# A nanobody on the paired helices of a death-on-curing protein

The surface covered here is a greasy groove with charged edges. Two helices of the target supply most of it, one lined with leucine and tyrosine, the other with methionine, valine and tyrosine. Acidic residues sit at one end, and a loop with a short run of polar residues closes the other. The target is the death-on-curing protein from Pseudonocardiaceae, possibly one domain of it, and the binder is a nanobody. Structures and outcomes alike are computed, not measured, so experiments could tell a different story.

Target sequence: MTQYLELDDLLYLISAALRQEPKSIVRDWGALESALHRPRSTVFGVDAYVTLDEKAASLLHALARNHPLLDGNKRLAWLAARMFYVYNDHDLRASDARTADTLVREVAEGKHDADRLAEVLRFWVVELQ

Starting nanobody sequence: QVQLQESGGGLEQPGGSLRLSCATSGVSLSKIIAGWYRQAPGKQRELVATFPRRKFPIYADFVEGRFTISRDNAKNTVYLQMNGLRPEDTAVYYCHAFLSDLRLRSFKVYWGQGTQVTVSS

The predicted pose of the binder on its target:
Amino acid sequence: MTQYLELDDLLYLISAALRQEPKSIVRDWGALESALHRPRSTVFGVDAYVTLDEKAASLLHALARNHPLLDGNKRLAWLAARMFYVYNDHDLRASDARTADTLVREVAEGKHDADRLAEVLRFWVVELQ
Amino acid sequence: QVQLQESGGGLEQPGGSLRLSCATSGVSLSKIIAGWYRQAPGKQRELVATFPRRKFPIYADFVEGRFTISRDNAKNTVYLQMNGLRPEDTAVYYCHAFLSDLRLRSFKVYWGQGTQVTVSS
């Protein structure tokens, strides 16, 4: 069964990676929680995002686009997607940091929809043994 | 009150092993994200390993498969098994606990006092 992130996972990333307090950096809690729950969303009782890559992409896309934080949304989006893969026996390993940064920035700028993003992420996904 | 007490540090030779323990009180391990950090003299404290709610812990790249984080919920204790020790692993190792408070949309971070690991050159 798919393992999803919970709010405390995002708060952990904010603490450990961004080194910020939630109350000082979260701009919109509704936007944060909406992005968090995107991967498990359904339409008429059917998953809106079916594959692991589609679910990860929906999370990354929503965090980068919803602007839930005052700062660090792109970094949170990448780390959350990576954590989602790790929870599901995979990892997200970009060919290099600059390429990953460019992708996430382009998502934040609206240059990739979630389906296109899922296709790109698939090239960087590795299975954990 | 949440308290963390590390133990198991000491002097070891290169290639040797140590097992660090973090006895946790005041909270169940099931409610926290636990981790290990280290700080060498003159350096910033850095993540070694963390154990989120998932079965797959996350390790810093420098670990290179040599360390294993684990926990025993019944003993309320987190462990760091350190194998293949190197002189650059010399540091004070700190247990770290992250406890979210979703009602207040906040978190608290707790640190132990640290345990010294020294690997002779």

Residues are numbered sequentially along each chain, not by an antibody scheme. In the starting model, the binder's CDR3 lies along the first target helix, with F98 against L11, Y12 and S15. CDR2 reaches the second helix and the acidic end, while I33 of CDR1 rests on target Y12.

## The acidic end and the first helix

The first mutant carries two edits, R53->Y in CDR2 and S106->W in CDR3. Binder R53 lies against target E6 and forms a salt bridge with D9; S106 only grazes L11 and P22. The mutant is predicted to bind more weakly than the starting design, which remains the best design so far. The model gives no trustworthy placement for either new side chain. Tyrosine cannot replace arginine's positive charge beside these acids, which may contribute, but the two edits cannot be separated.

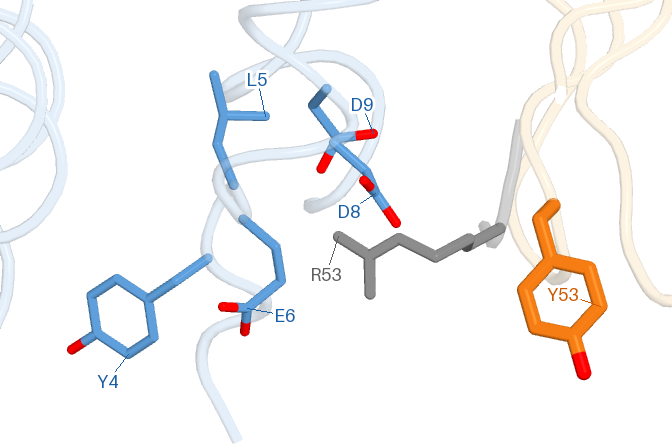
Close-up of R53->Y, with the old side chain gray, the new one orange and target residues Y4, L5, E6, D8 and D9 blue. Here and below, any dashes link polar atoms that lie close in one sampled model; the text counts only contacts that most of the models share.

The next mutant pairs R53->L with L102->I. The same binder arginine is replaced, along with a CDR3 leucine that sits on target L7 and D8. Again the prediction is weaker binding, and the best design so far stands. No reliable pose shows what the new residues touch. Leucine, like tyrosine, has no charge to offer D9, a plausible cost, though L102->I may share the blame.

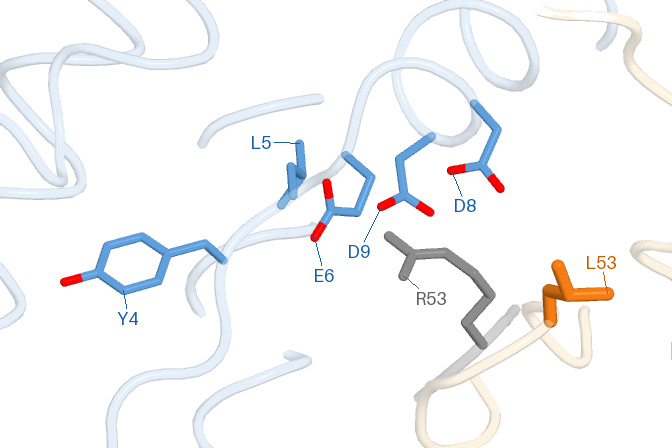
Close-up of R53->L beside target residues Y4, L5, E6, D8 and D9.

F98->M and R105->Q come together in CDR3. Binder F98 packs against target L11, Y12 and S15, while R105 lies on W29 and pairs its charge with E33. This mutant is predicted to bind far more weakly, so neither edit is kept. The new contacts cannot be read with confidence. One edit removes an aromatic ring and the other a positive charge; either loss could matter, and this mutant does not say which does.

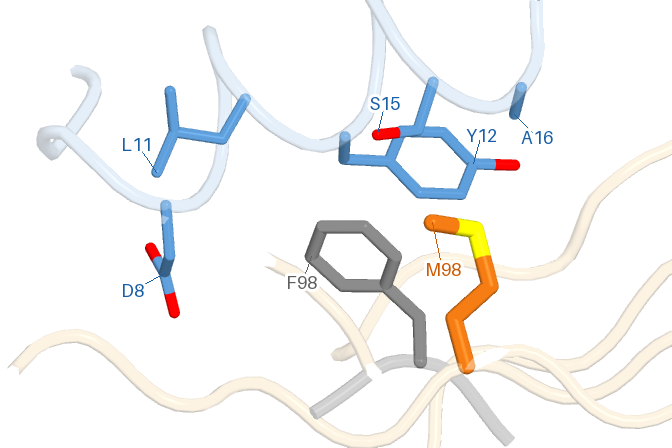
Close-up of F98->M, with target residues D8, L11, Y12, S15 and A16.

## The CDR2 tip and the turn of CDR3

Next come F56->Y in CDR2 and L102->V in CDR3. Binder F56 packs on target V86 and D89, and L102 on L7 and D8. Together the edits are predicted to bind more tightly, and both are carried forward in the new best design so far. Y56 keeps its neighbors and adds an H-bond to D89, while V102 holds the same two residues as before. The added polar contact is a likely reason, although the pair was not split.

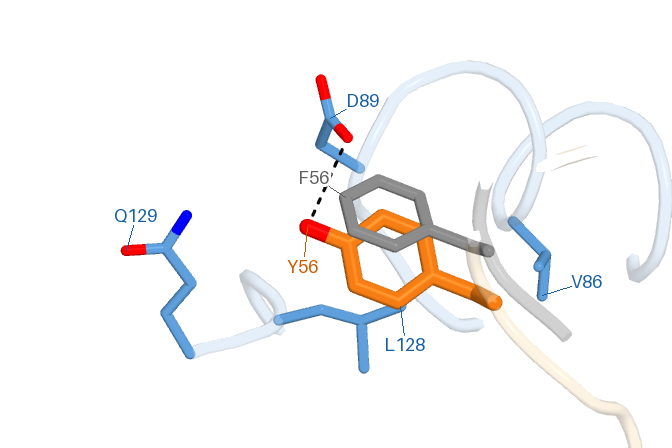
Close-up of F56->Y, with target residues V86, D89, L128 and Q129.

I33->M in CDR1 and F107->L in CDR3 form the following mutant. Binder I33 rests on target Y12; F107 covers S15, E21 and P22. It is predicted to bind more weakly than the best design so far and is set aside. M33 actually reaches more of the target, touching D8, D9 and Y12, while L107 now meets only L11. Binder F98 trades L11 for A16, and the backbone of L104 gains an H-bond to K23. These mixed changes do not clearly explain the result.

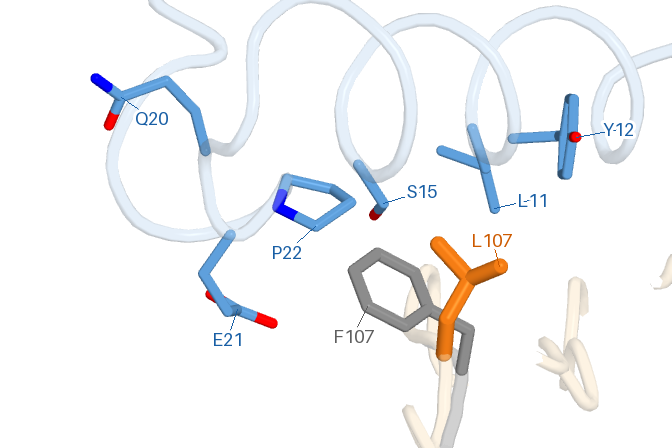
Close-up of F107->L, with target residues L11, Y12, S15, Q20, E21 and P22.

F107->G is made alone, taking away the whole side chain that lies on target S15, E21 and P22. The prediction is tighter binding, and G107 enters the best design so far. Glycine itself makes no steady contact with the target. Nearby, the binder's L104 backbone forms an H-bond to K23, and V109 packs on S15. Perhaps bulk at position 107 cost more than its own contacts returned.

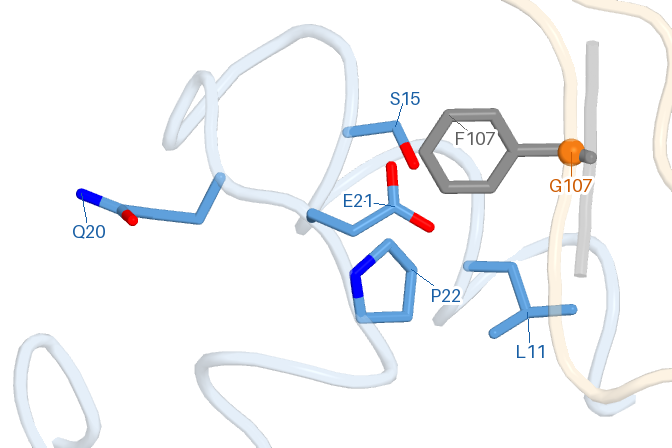
Close-up of F107->G, with target residues L11, S15, Q20, E21 and P22.

## Around K23 and the first helix

L104->Q swaps a greasy CDR3 side chain for a polar one. Binder L104 meets target K23 through a backbone H-bond. The mutant is predicted to bind about as tightly as the best design so far, which is left unchanged. Q104 makes the same backbone H-bond, a likely reason the swap matters so little, even though binder H96 no longer packs on target Y12.

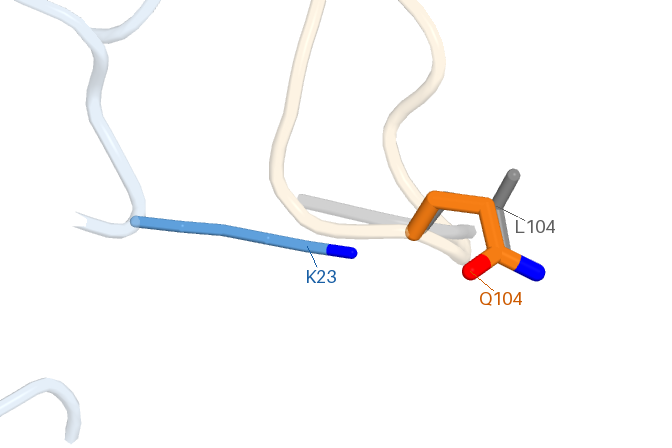
Close-up of L104->Q beside target residue K23.

With F98->V, the binder's phenylalanine on target L11, Y12 and S15 is tested by itself. Weaker binding is predicted, and F98 stays. V98 packs only on Y12. Binder R54 picks up Y87 and S100 picks up L11, but H96 lets go of Y12. Valine is probably too small to cover what the aromatic ring covered, and the gains nearby do not make up for it.

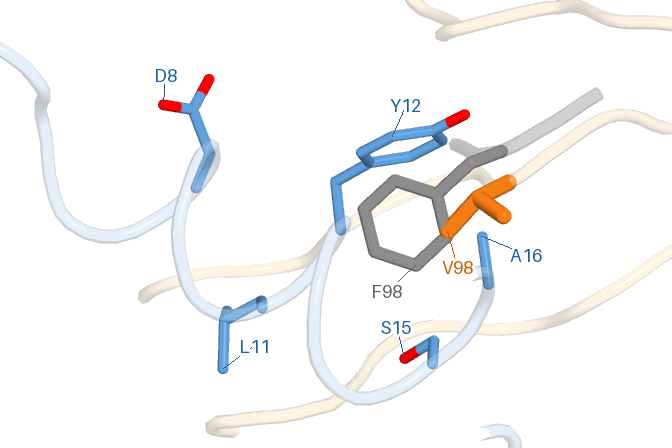
Close-up of F98->V, with target residues D8, L11, Y12, S15 and A16.

S106->Y puts a large aromatic side chain where the binder's serine just brushes target L11, E21 and K23. No real change in binding is predicted, so serine is retained. Y106 has only a glancing contact with L11. Elsewhere, binder Y37 H-bonds to the backbone of A17, R54 packs on Y87 and V109 on A16, while S100 leaves D8. The size of residue 106 may matter little because it hardly engages the target.

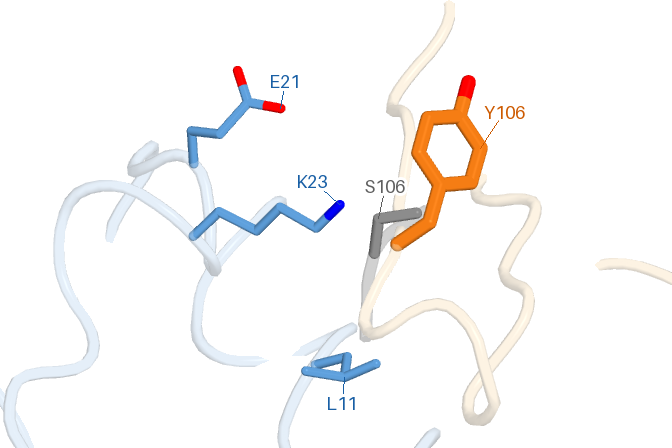
Close-up of S106->Y, with target residues L11, E21 and K23.

Position 104 is edited again, now L104->M, with the binder's backbone H-bond to target K23 as the contact to watch. Predicted binding is level with the best design so far, and L104 is kept. M104 preserves that H-bond. Binder R53 exchanges a salt bridge with D8 for an H-bond to the backbone of Y4, with no net effect evident.

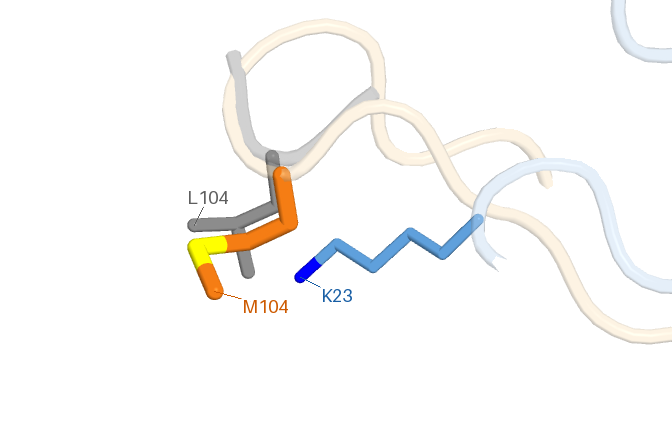
Close-up of L104->M beside target residue K23.

## CDR2 along the second helix

P57->K and I58->M are neighboring edits in CDR2. Binder P57 lightly touches target V86, and I58 packs on M83 and V86. The mutant is predicted to bind more tightly, so K57 and M58 both join the best design so far. K57 still only skims V86, while M58 packs on R82 and M83. Binder R53 now H-bonds to the backbone of Y4 and to Y87, giving up its salt bridge with D8. Methionine's long, flexible side chain may suit this helix, but the edits were not tested apart.

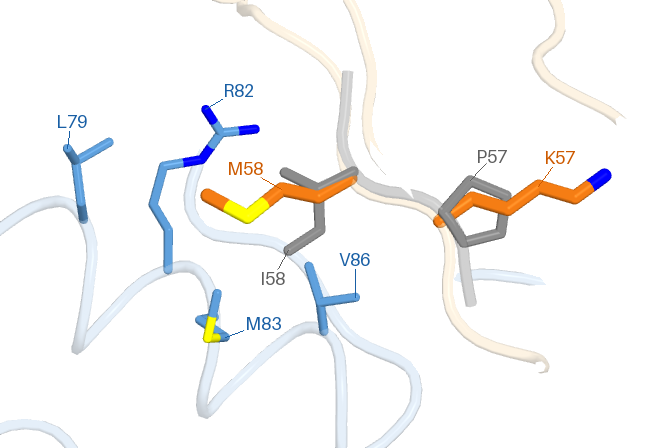
Close-up of I58->M and P57->K, with target residues L79, R82, M83 and V86.

Y56->F restores the original CDR2 phenylalanine, joined by F98->T in CDR3. In the best design so far, binder Y56 packs on target V86 and Y87 and H-bonds to the backbone of Y87; F98 still lies on L11, Y12 and S15. The mutant is predicted to bind far more weakly and is dropped. The whole pose shifts: F56 packs on Y12, R82, M83 and V86, T98 merely brushes S15 and A16, and binder P52 loses M83 and Y87. Threonine's small, partly polar side chain is a poor stand-in for an aromatic ring, though losing the tyrosine may also count.

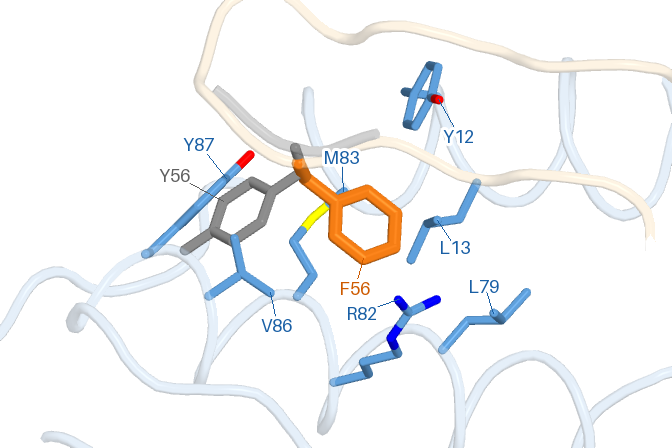
Close-up of Y56->F, the old binder laid onto the new pose, with target residues Y12, L13, L79, R82, M83, V86 and Y87.

L104->Q returns, this time in a binder that also has K57 and M58. The old leucine again uses its backbone to H-bond with target K23. Binding is predicted to be much the same, and the leucine remains. Q104 repeats the backbone H-bond, which fits the idea that the side chain here has little to do.

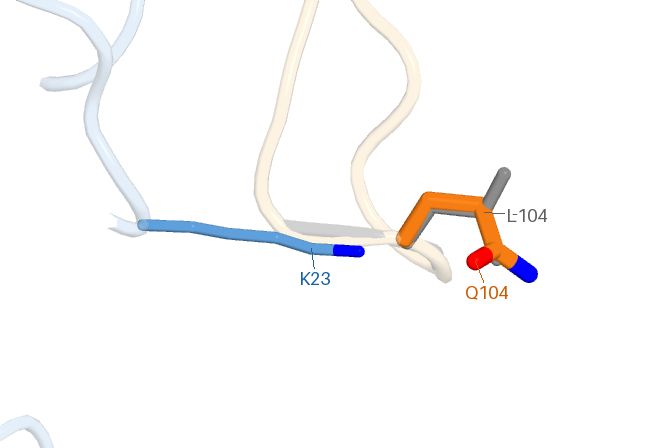
Close-up of L104->Q beside target residue K23, in the design with K57 and M58.

## The outer contacts and the groove center

P52->R in CDR2 is combined with R105->W in CDR3. Binder P52 packs on target M83 and Y87, while R105 lies on W29 and forms a salt bridge with E33. Far weaker binding is predicted, and both original residues stay. R52 keeps its two neighbors and W105 keeps W29, but the salt bridge with E33 is gone. Binder R53 also loses its H-bond to Y87, Y56 its packing on V86, and H96 its packing on Y12. The missing charge pair may contribute; the share due to each edit is unknown.

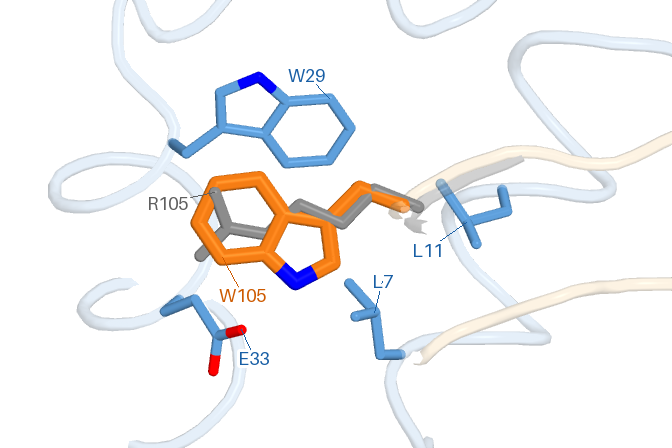
Close-up of R105->W, with target residues L7, L11, W29 and E33.

L104->A trims the CDR3 side chain to a stub at the place where the binder's backbone H-bonds to target K23. The result is predicted to match the best design so far, and L104 is kept. A104 retains the H-bond, although binder H96 no longer packs on Y12. An intact backbone contact probably explains why the trimming has no clear effect.

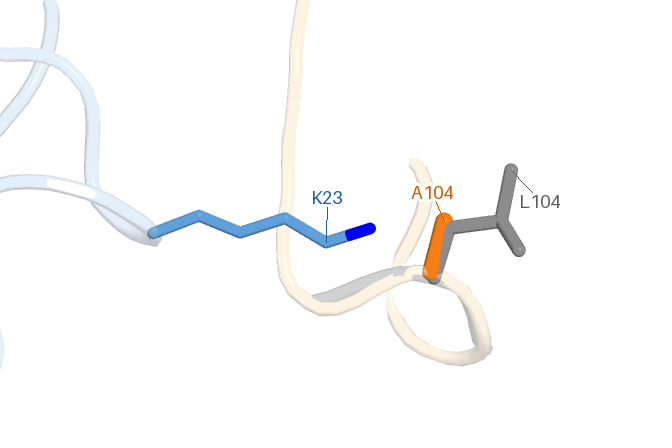
Close-up of L104->A beside target residue K23.

R53->S and F98->L change two of the binder's busiest positions. R53 H-bonds to the backbone of target Y4 and to Y87, packs on Y87 and forms a salt bridge with D9; F98 covers L11, Y12 and S15. The mutant is predicted to bind far more weakly, leaving the best design so far as it was. S53 keeps only the packing on Y87, and L98 only that on Y12. Serine's short, uncharged side chain cannot form the salt bridge, a probable part of the loss alongside the missing aromatic ring.

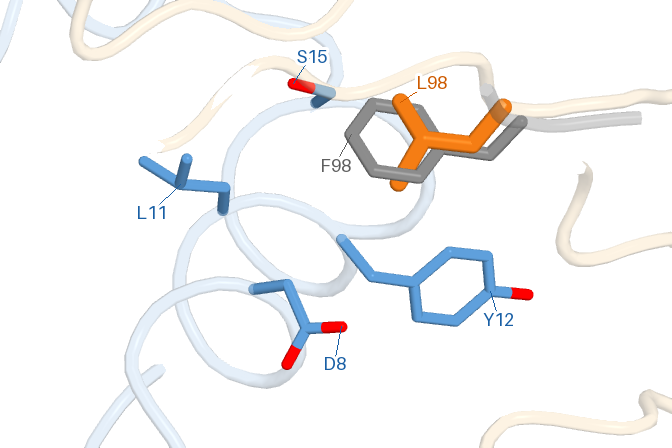
Close-up of F98->L, with target residues D8, L11, Y12 and S15.

## CDR1 and the far side of CDR3

I33->V makes a small trim in CDR1, where the binder's isoleucine packs on target Y12. Tighter binding is predicted, and V33 is carried forward. It still packs on Y12, and binder M58 now also touches V86. A slightly smaller hydrophobic side chain may simply fit better here, but so modest a change in contacts explains little.

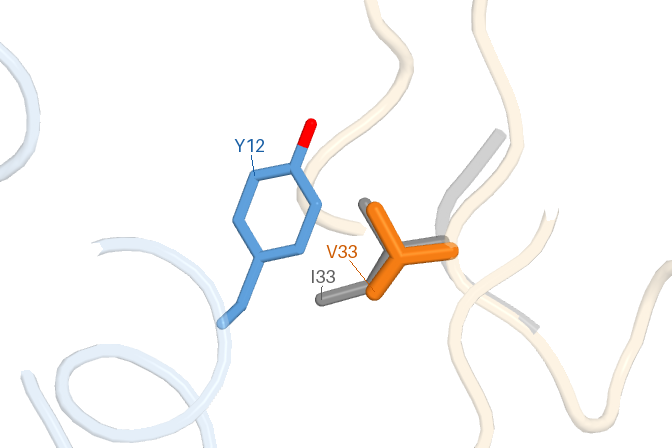
Close-up of I33->V beside target residue Y12.

K57->T and V109->L go in together. Binder K57 skims target V86, and V109 packs on S15. The pair is predicted to bind about as tightly as the best design so far, so neither is adopted. T57 skims V86 just as lysine did, L109 moves to A16, and binder R45 loses its packing on R19. With similar light, hydrophobic contact at both sites, a near-even result is unsurprising, though opposing effects could be hidden.

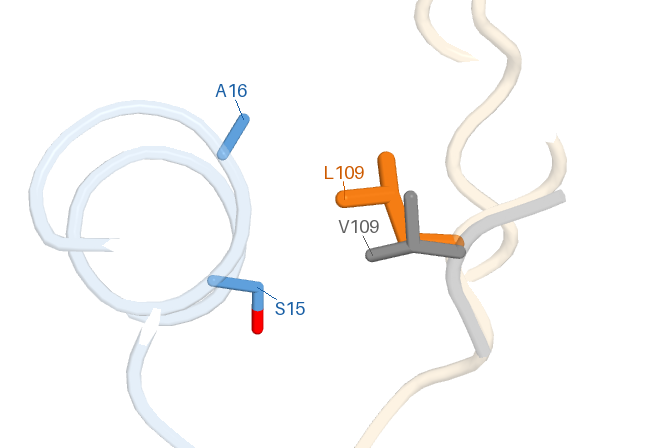
Close-up of V109->L, with target residues S15 and A16.

## The final design

The best design overall carries I33->V, F56->Y, P57->K, I58->M, L102->V and F107->G. It is predicted to bind far more tightly than the starting nanobody, with a confidently modelled interface.

Final nanobody sequence: QVQLQESGGGLEQPGGSLRLSCATSGVSLSKIVAGWYRQAPGKQRELVATFPRRKYKMYADFVEGRFTISRDNAKNTVYLQMNGLRPEDTAVYYCHAFLSDVRLRSGKVYWGQGTQVTVSS

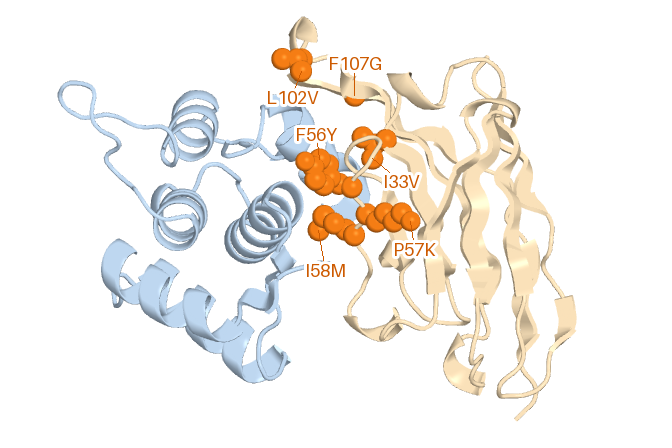
The whole final complex, with the target pale blue, the binder pale orange and the side chains that differ from the start shown as orange spheres.

## What this target wants from a binder

The predictions favor an aromatic anchor on the first helix. Binder F98 fills the space by target L11, Y12 and S15; valine alone weakens predicted binding, and the mutants with methionine, threonine or leucine there all fare far worse, though each carries a second edit.

At the acidic end, they favor keeping arginine at 53, able to meet D9, Y87 and the backbone of Y4. Every mutant without it is predicted to be weaker, but none tests it alone. R105, over W29, likewise looks worth keeping, with the same doubt.

Along the second helix, tyrosine at 56 and methionine at 58 suit a surface that mixes greasy and polar groups, although both arrived in paired edits. Compact hydrophobic residues serve at 33, against Y12, and at 102, against L7 and D8; the evidence for valine is cleaner at 33. At 107, glycine is favored over bulky phenylalanine.

Position 104 tolerates varied side chains while its backbone holds K23, and tyrosine at 106 brings no gain. What to avoid, then, is shrinking the F98 anchor, giving up positive charge beside the acids, or adding bulk at 107 merely to gain contacts.